Student: The target is a META domain-containing protein: MKIVELVWGMRRIPFFRSWAIFMMLASSCAISGGKSQDPTGLWGQQEQGQPWLKLFKEGKAAGSDGCNNLMSTWSQEAEKISFSAMASTMMYCHGVDTWLSTADHATIQDGSLLVFDANDQQIGTLPRGER

The starting minibinder is: DLEKLSLEEIEEAFKEIAEKAKTASLEILSSFIELIADLNDVVASKIENGEKEYLELFDKGLAPFQEVQKMFKEKKAAQ

Modelled complex:
């Protein structure tokens, strides 16, 4: 039965609350940091006026900045997702912030896509989409 | 109905648009950009549905999208 091993480990944690706890946490972080998260799927909401980006397994990207259709490719190295220059339609939508059209790279944090421009400035965030 | 076009017909459309864009007015270039975007939406939908033969066509749609957009911007700046 594995319950005894679990209880044994919990009892030891208070025993080593100084550096031993930090070492265990550091080991867990190193293990969990061994593989990047899968960026494929929908980011944002596919609704009129809303920014969204859909990443395909084969390194293709399609989306909208809330006004214009976007098309690009993506690649991933470690945590960094990089986009080729966004191709877009050229409509004007009054009052729409089209920040996604300047996307250069992104990272995934807490289930959201944090998006950056070519100057490494965070320009926005897209929640993971459900559709 | 763009969804009814075959893969070959979409590819031919990209080629025709890229060729005709070379002598197009700003108004026609704008229309070409919208048509390329609509065709690319069809290609993306096919890829999403698992039709992997459309992957190469995605790249062939991205290139004219970028080229026609560049032509539009250059022609508009000259006015």

Tutor: All structures and effects on binding here come from computation, not experiment.

Student: What does G61L/L62M do to the binder?

Tutor: Predicted affinity decreases sharply. In helix 3, binder Gly61 originally grazes target Met71, while Leu62 rests against target Met71 and Ser72. The variant has no reliable placement. Leucine may crowd the space glycine leaves, but neither substitution is tested alone.

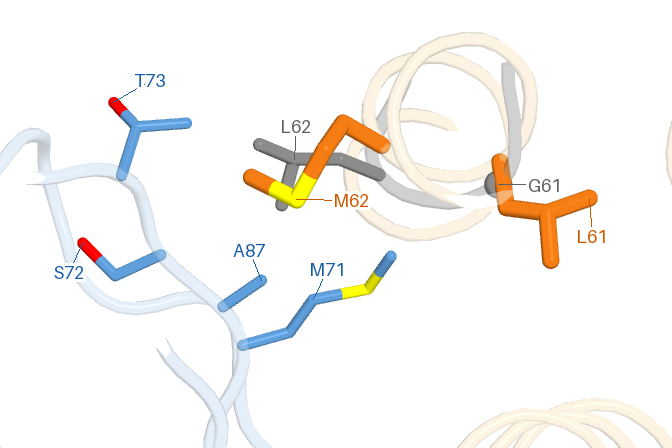
G61L/L62M is shown with old side chains in gray, new ones in orange, and target Met71, Ser72, Thr73 and Ala87 in blue. In every panel, a dashed line is a polar contact in that particular model; only those that persist from model to model count as bonds in the text.

Student: And A37Q/L55W/F72I?

Tutor: It comes out far behind in the prediction, so the start remains our template, the best design so far. There, binder Ala37 brushes target Asn69 and Thr89, Leu55 meets target Glu58 and Lys60, and Phe72 lies against target Met90. Without a dependable model of the new complex, the cause is unclear.

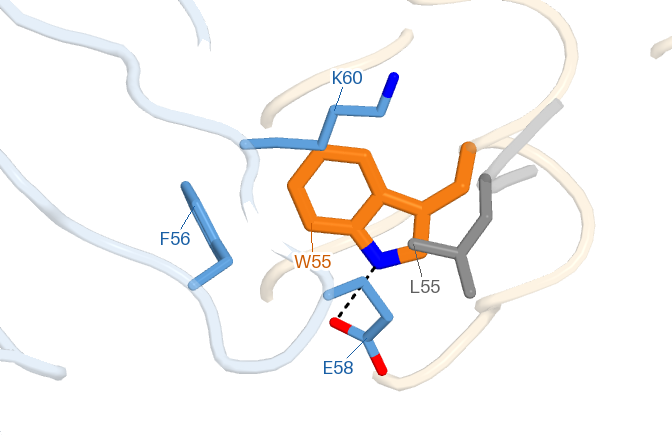
L55W is shown with target Phe56, Glu58 and Lys60.

Student: What about I33L/A37W?

Tutor: Predicted affinity increases greatly, and this becomes the template. Unlike the small alanine, binder Trp37 reaches from helix 2 to target Trp52, Asn69 and Met71, and hydrogen-bonds to the backbone of target Leu70. Binder Leu33 keeps isoleucine's contacts with target Thr89 and Met90, while binder Asp41 loses its hydrogen bond to target Asn69. The large indole probably fills unused space, though Leu33 may contribute too.

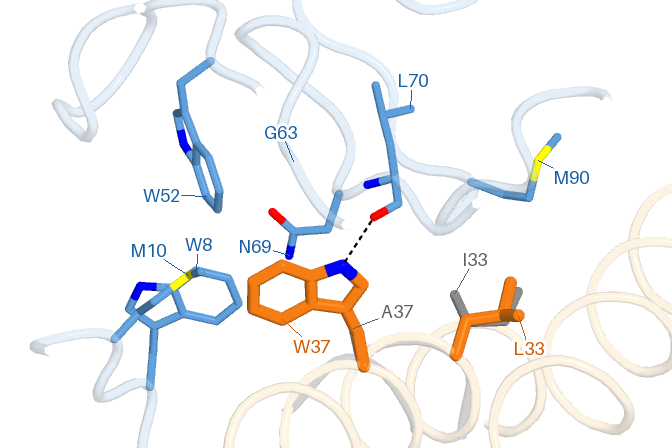
I33L/A37W is shown near target Trp52, Asn69, Leu70 and Met90, with the old binder overlaid on the new pose.

Student: How does D41M/A44I/F65L fare?

Tutor: It is predicted to bind better, and all three carry forward. Binder Met41 meets target Ala62 and Met71, where aspartate had no lasting partner. Binder Ile44 keeps alanine's contact with target Phe56 and adds Lys60 and Met71. Binder Leu65 retains target Met71 and Ala87 but gives up Ser88 and Thr89. The binder shifts, losing salt bridges to target Lys54 and Lys60, so added nonpolar packing plausibly outweighs those losses.

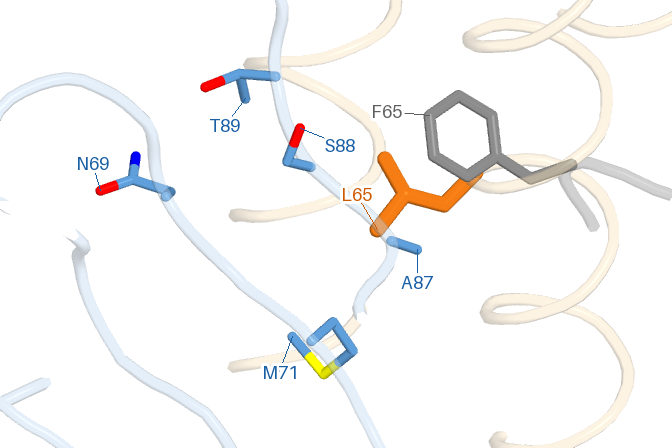
F65L is shown with target Met71, Ala87, Ser88 and Thr89.

Student: What happens with E34Q/E48K?

Tutor: Predicted affinity decreases. Binder residue 34 trades packing against target Thr89 for a hydrogen bond to Asn69. Binder Lys48 still touches target Phe56 but brings positive charge near target Lys54. Repulsion may contribute, as may a shift that takes binder Met41 and Ile44 off target Met71.

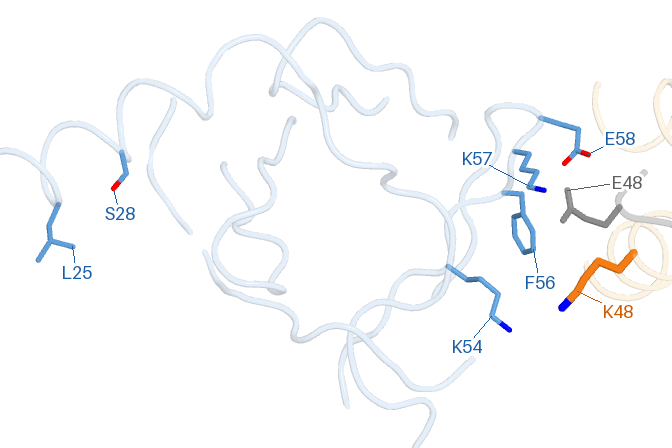
E48K is shown with target Lys54, Phe56, Lys57 and Glu58.

Student: And K20S/F32L/E34T?

Tutor: The prediction is about level, so the template stays. The binder loses Lys20's salt bridge to target Glu5, Phe32's contact with target Trp8, and most of residue 34's contact with target Thr89. These interactions appear dispensable.

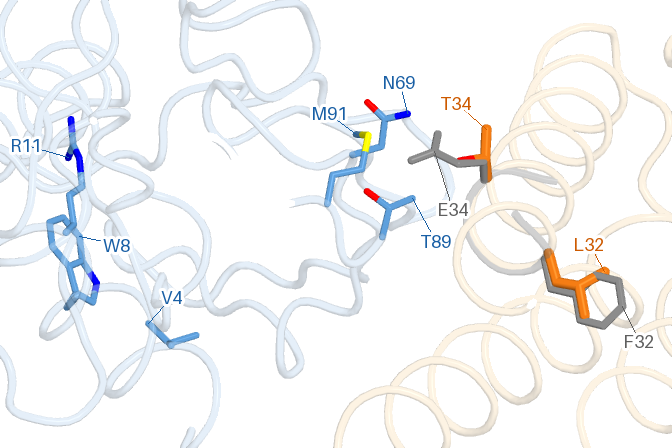
F32L/E34T is shown with target Trp8, Arg11 and Thr89.

Student: What does F72L do alone?

Tutor: It is predicted to bind far worse. Binder Leu72 still touches target Met90, but elsewhere binder Trp37 loses its hydrogen bond and Met41 leaves target Ala62, although salt bridges return. A broad aromatic face may hold the methionine better than a branched side chain does.

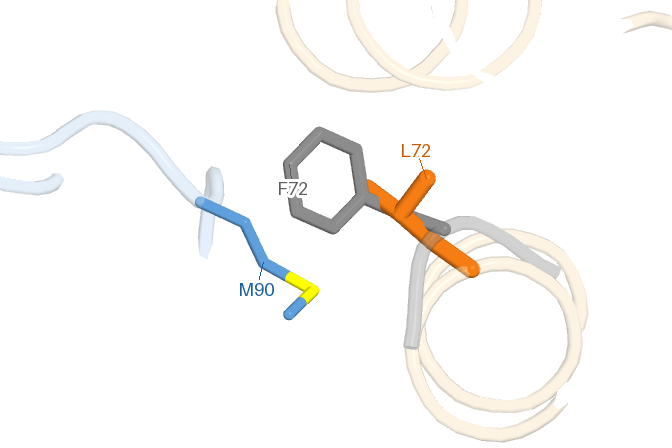
F72L is shown with target Met90.

Student: How about F32M/E48W?

Tutor: That step falls behind in the prediction. Binder Trp48 keeps target Phe56 and adds Gln46, Trp52 and Lys54, while binder Met32 only skims target Trp8. The binder moves, pulling its Leu33 off target Thr89 and Met90. New contacts in one place seem to cost packing in another.

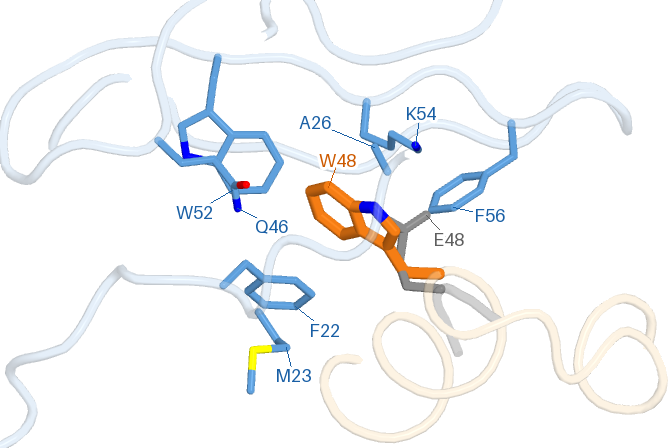
E48W is shown near target Gln46, Trp52, Lys54 and Phe56, with the old binder overlaid on the new pose.

Student: And P64L?

Tutor: It comes out ahead in the prediction and joins the template. Contacts don't explain this: neither side chain steadily touches the target, and binder Ile44 and Leu65 lose target Met71. Proline lacks the backbone hydrogen-bond donor a helix uses, so leucine may steady helix 3.

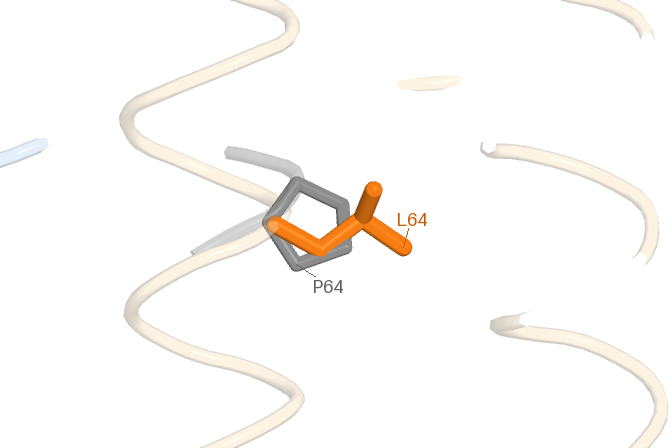
P64L is shown with no target residue close enough to draw.

Student: What comes of E16D/L55K?

Tutor: Predicted affinity is essentially unchanged. Binder Lys55 replaces leucine's packing against target Glu58 with a salt bridge, perhaps an even trade. Binder Asp16 loses glutamate's faint contact with the target's N-terminus. Neither is kept.

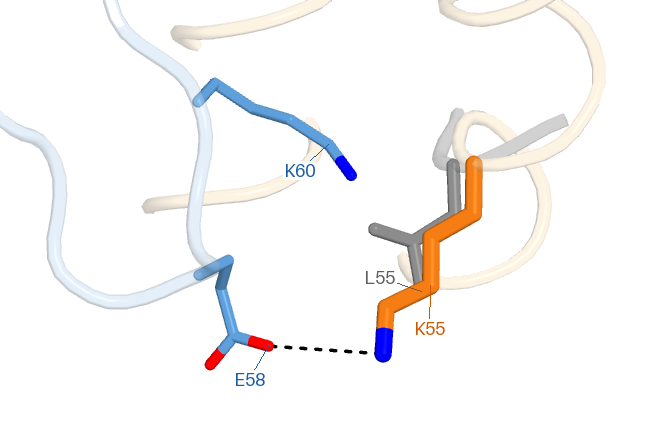
L55K is shown with target Glu58 and Lys60.

Student: And D38Y?

Tutor: It roughly ties with the template in the prediction. Binder Asp38's salt bridge to target Arg17 gives way to a glancing tyrosine contact with target Asn69, suggesting the bridge adds little.

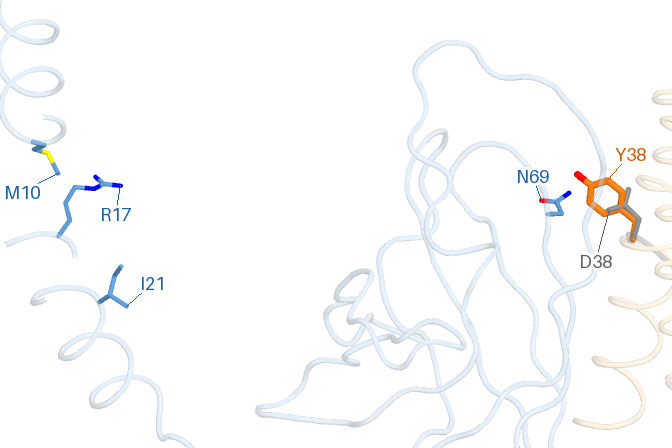
D38Y is shown with target Arg17 and Asn69.

Student: What about L55D/L62Y?

Tutor: It is predicted to bind about as well, and the template stands. Binder Asp55 pairs with target Lys60 instead of touching Glu58. Binder Tyr62 keeps target Met71 and Ser72, adds Ala87, and hydrogen-bonds to target Ser84 and the Ala85 backbone. These polar bonds may only repay the cost of displacing water.

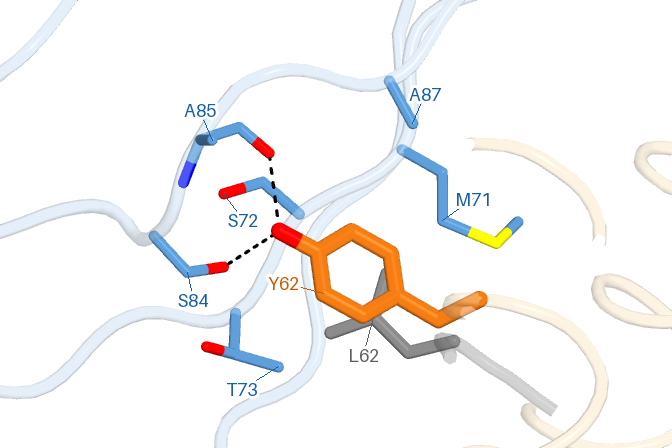
L62Y is shown with target Met71, Ser72, Ser84, Ala85 and Ala87.

Student: How does E16M/F58Y do?

Tutor: Predicted binding hardly changes. The binder shifts, and its Tyr58 keeps phenylalanine's contacts with target Lys60 and Met71 while hydrogen-bonding to the target backbone at Ala61 and Ser72. Binder Met16 has no stable partner. The ring alone seems sufficient, and neither substitution carries forward.

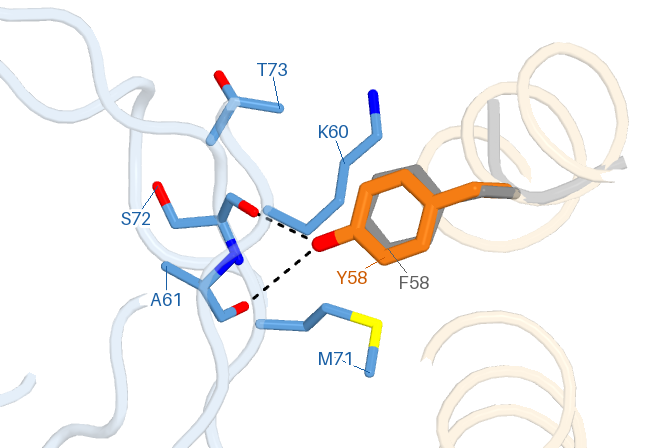
F58Y is shown with target Lys60, Ala61, Met71 and Ser72.

Student: And K20R/E27D/I47E?

Tutor: This step is neither ahead nor behind in the prediction. Binder positions 20 and 27 have no persistent contacts before or after. Binder Ile47 leans on target Glu58, whereas Glu47 puts a like charge beside it and pairs with target Lys60. Attraction and repulsion may cancel.

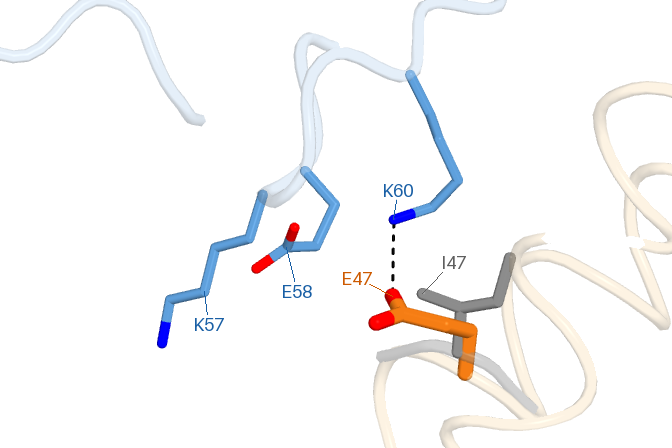
I47E is shown with target Lys57, Glu58 and Lys60.

Student: What does A13M/L65Q do?

Tutor: Predicted affinity stays similar, leaving the template in place. Binder Gln65 keeps leucine's contact with target Ala87 and hydrogen-bonds to the backbone of target Ser88, so this site apparently accepts a polar group. Binder Met13 loses alanine's slight touch on target Ile3.

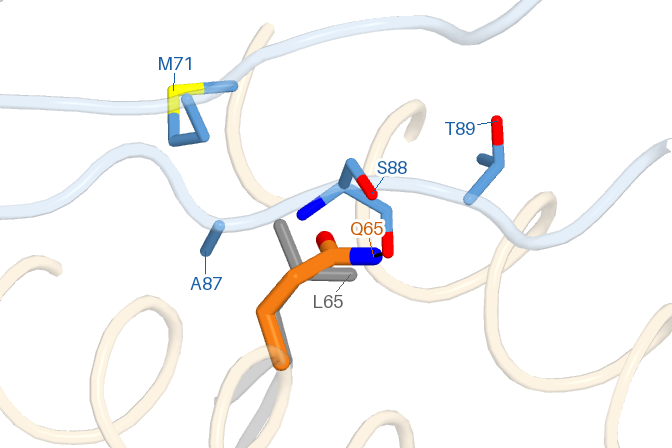
L65Q is shown with target Ala87 and Ser88.

Student: And F72Y?

Tutor: The prediction is about even, so binder Phe72 stays. Tyrosine covers target Met90 as phenylalanine does. Given leucine's large predicted loss, this suggests the aromatic ring is what matters.

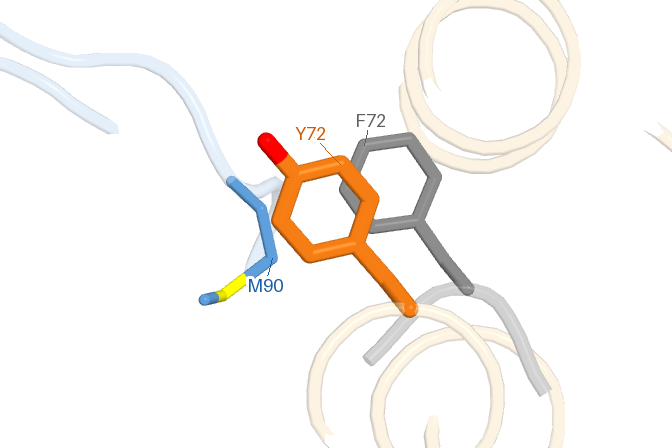
F72Y is shown with target Met90.

Student: What about S31M/E34D/L35E?

Tutor: It is predicted to bind much like the template. Binder Met31 meets target Trp8, where serine grazed target Arg11. Binder Asp34 exchanges target Thr89 for a salt bridge to Arg11, and binder Glu35 sits more firmly against target Val7 than leucine did. Extra contact with this part of the target seems to offer little.

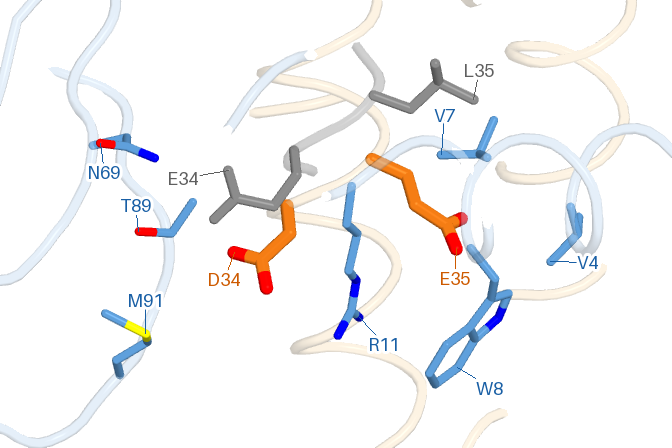
E34D/L35E is shown with target Val7, Trp8, Arg11 and Thr89.

Student: Which design is best overall?

Tutor: The one carrying I33L/A37W/D41M/A44I/P64L/F65L, which has a confidently modelled interface and is predicted to bind far better than the start: DLEKLSLEEIEEAFKEIAEKAKTASLEILSSFLELIWDLNMVVISKIENGEKEYLELFDKGLALLQEVQKMFKEKKAAQ

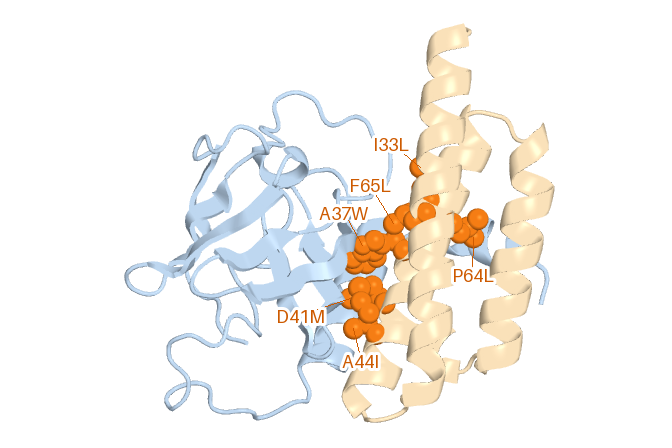
The whole complex shows the target in pale blue, the binder in pale orange, and side chains that differ from the start as orange spheres.

Student: So what does this target want from a binder?

Tutor: The predictions favor nonpolar packing from helices 2 and 3 around target Met71, Met90 and Phe56. On helix 2, that means a large Trp37 that also bonds to the target backbone, with hydrophobic Leu33, Met41 and Ile44, although these are only assessed in groups. On helix 3, binder Phe58 and Leu62 cover target Met71, and both positions tolerate tyrosine. Binder position 72 does best with an aromatic ring against target Met90, and 64 with leucine rather than proline.

The predictions disfavor leucine at binder position 72. Less certainly, because other substitutions accompany them, they disfavor bulk at 61 and lysine or tryptophan at 48. Extra salt bridges and hydrogen bonds around this nonpolar patch bring no clear predicted gain.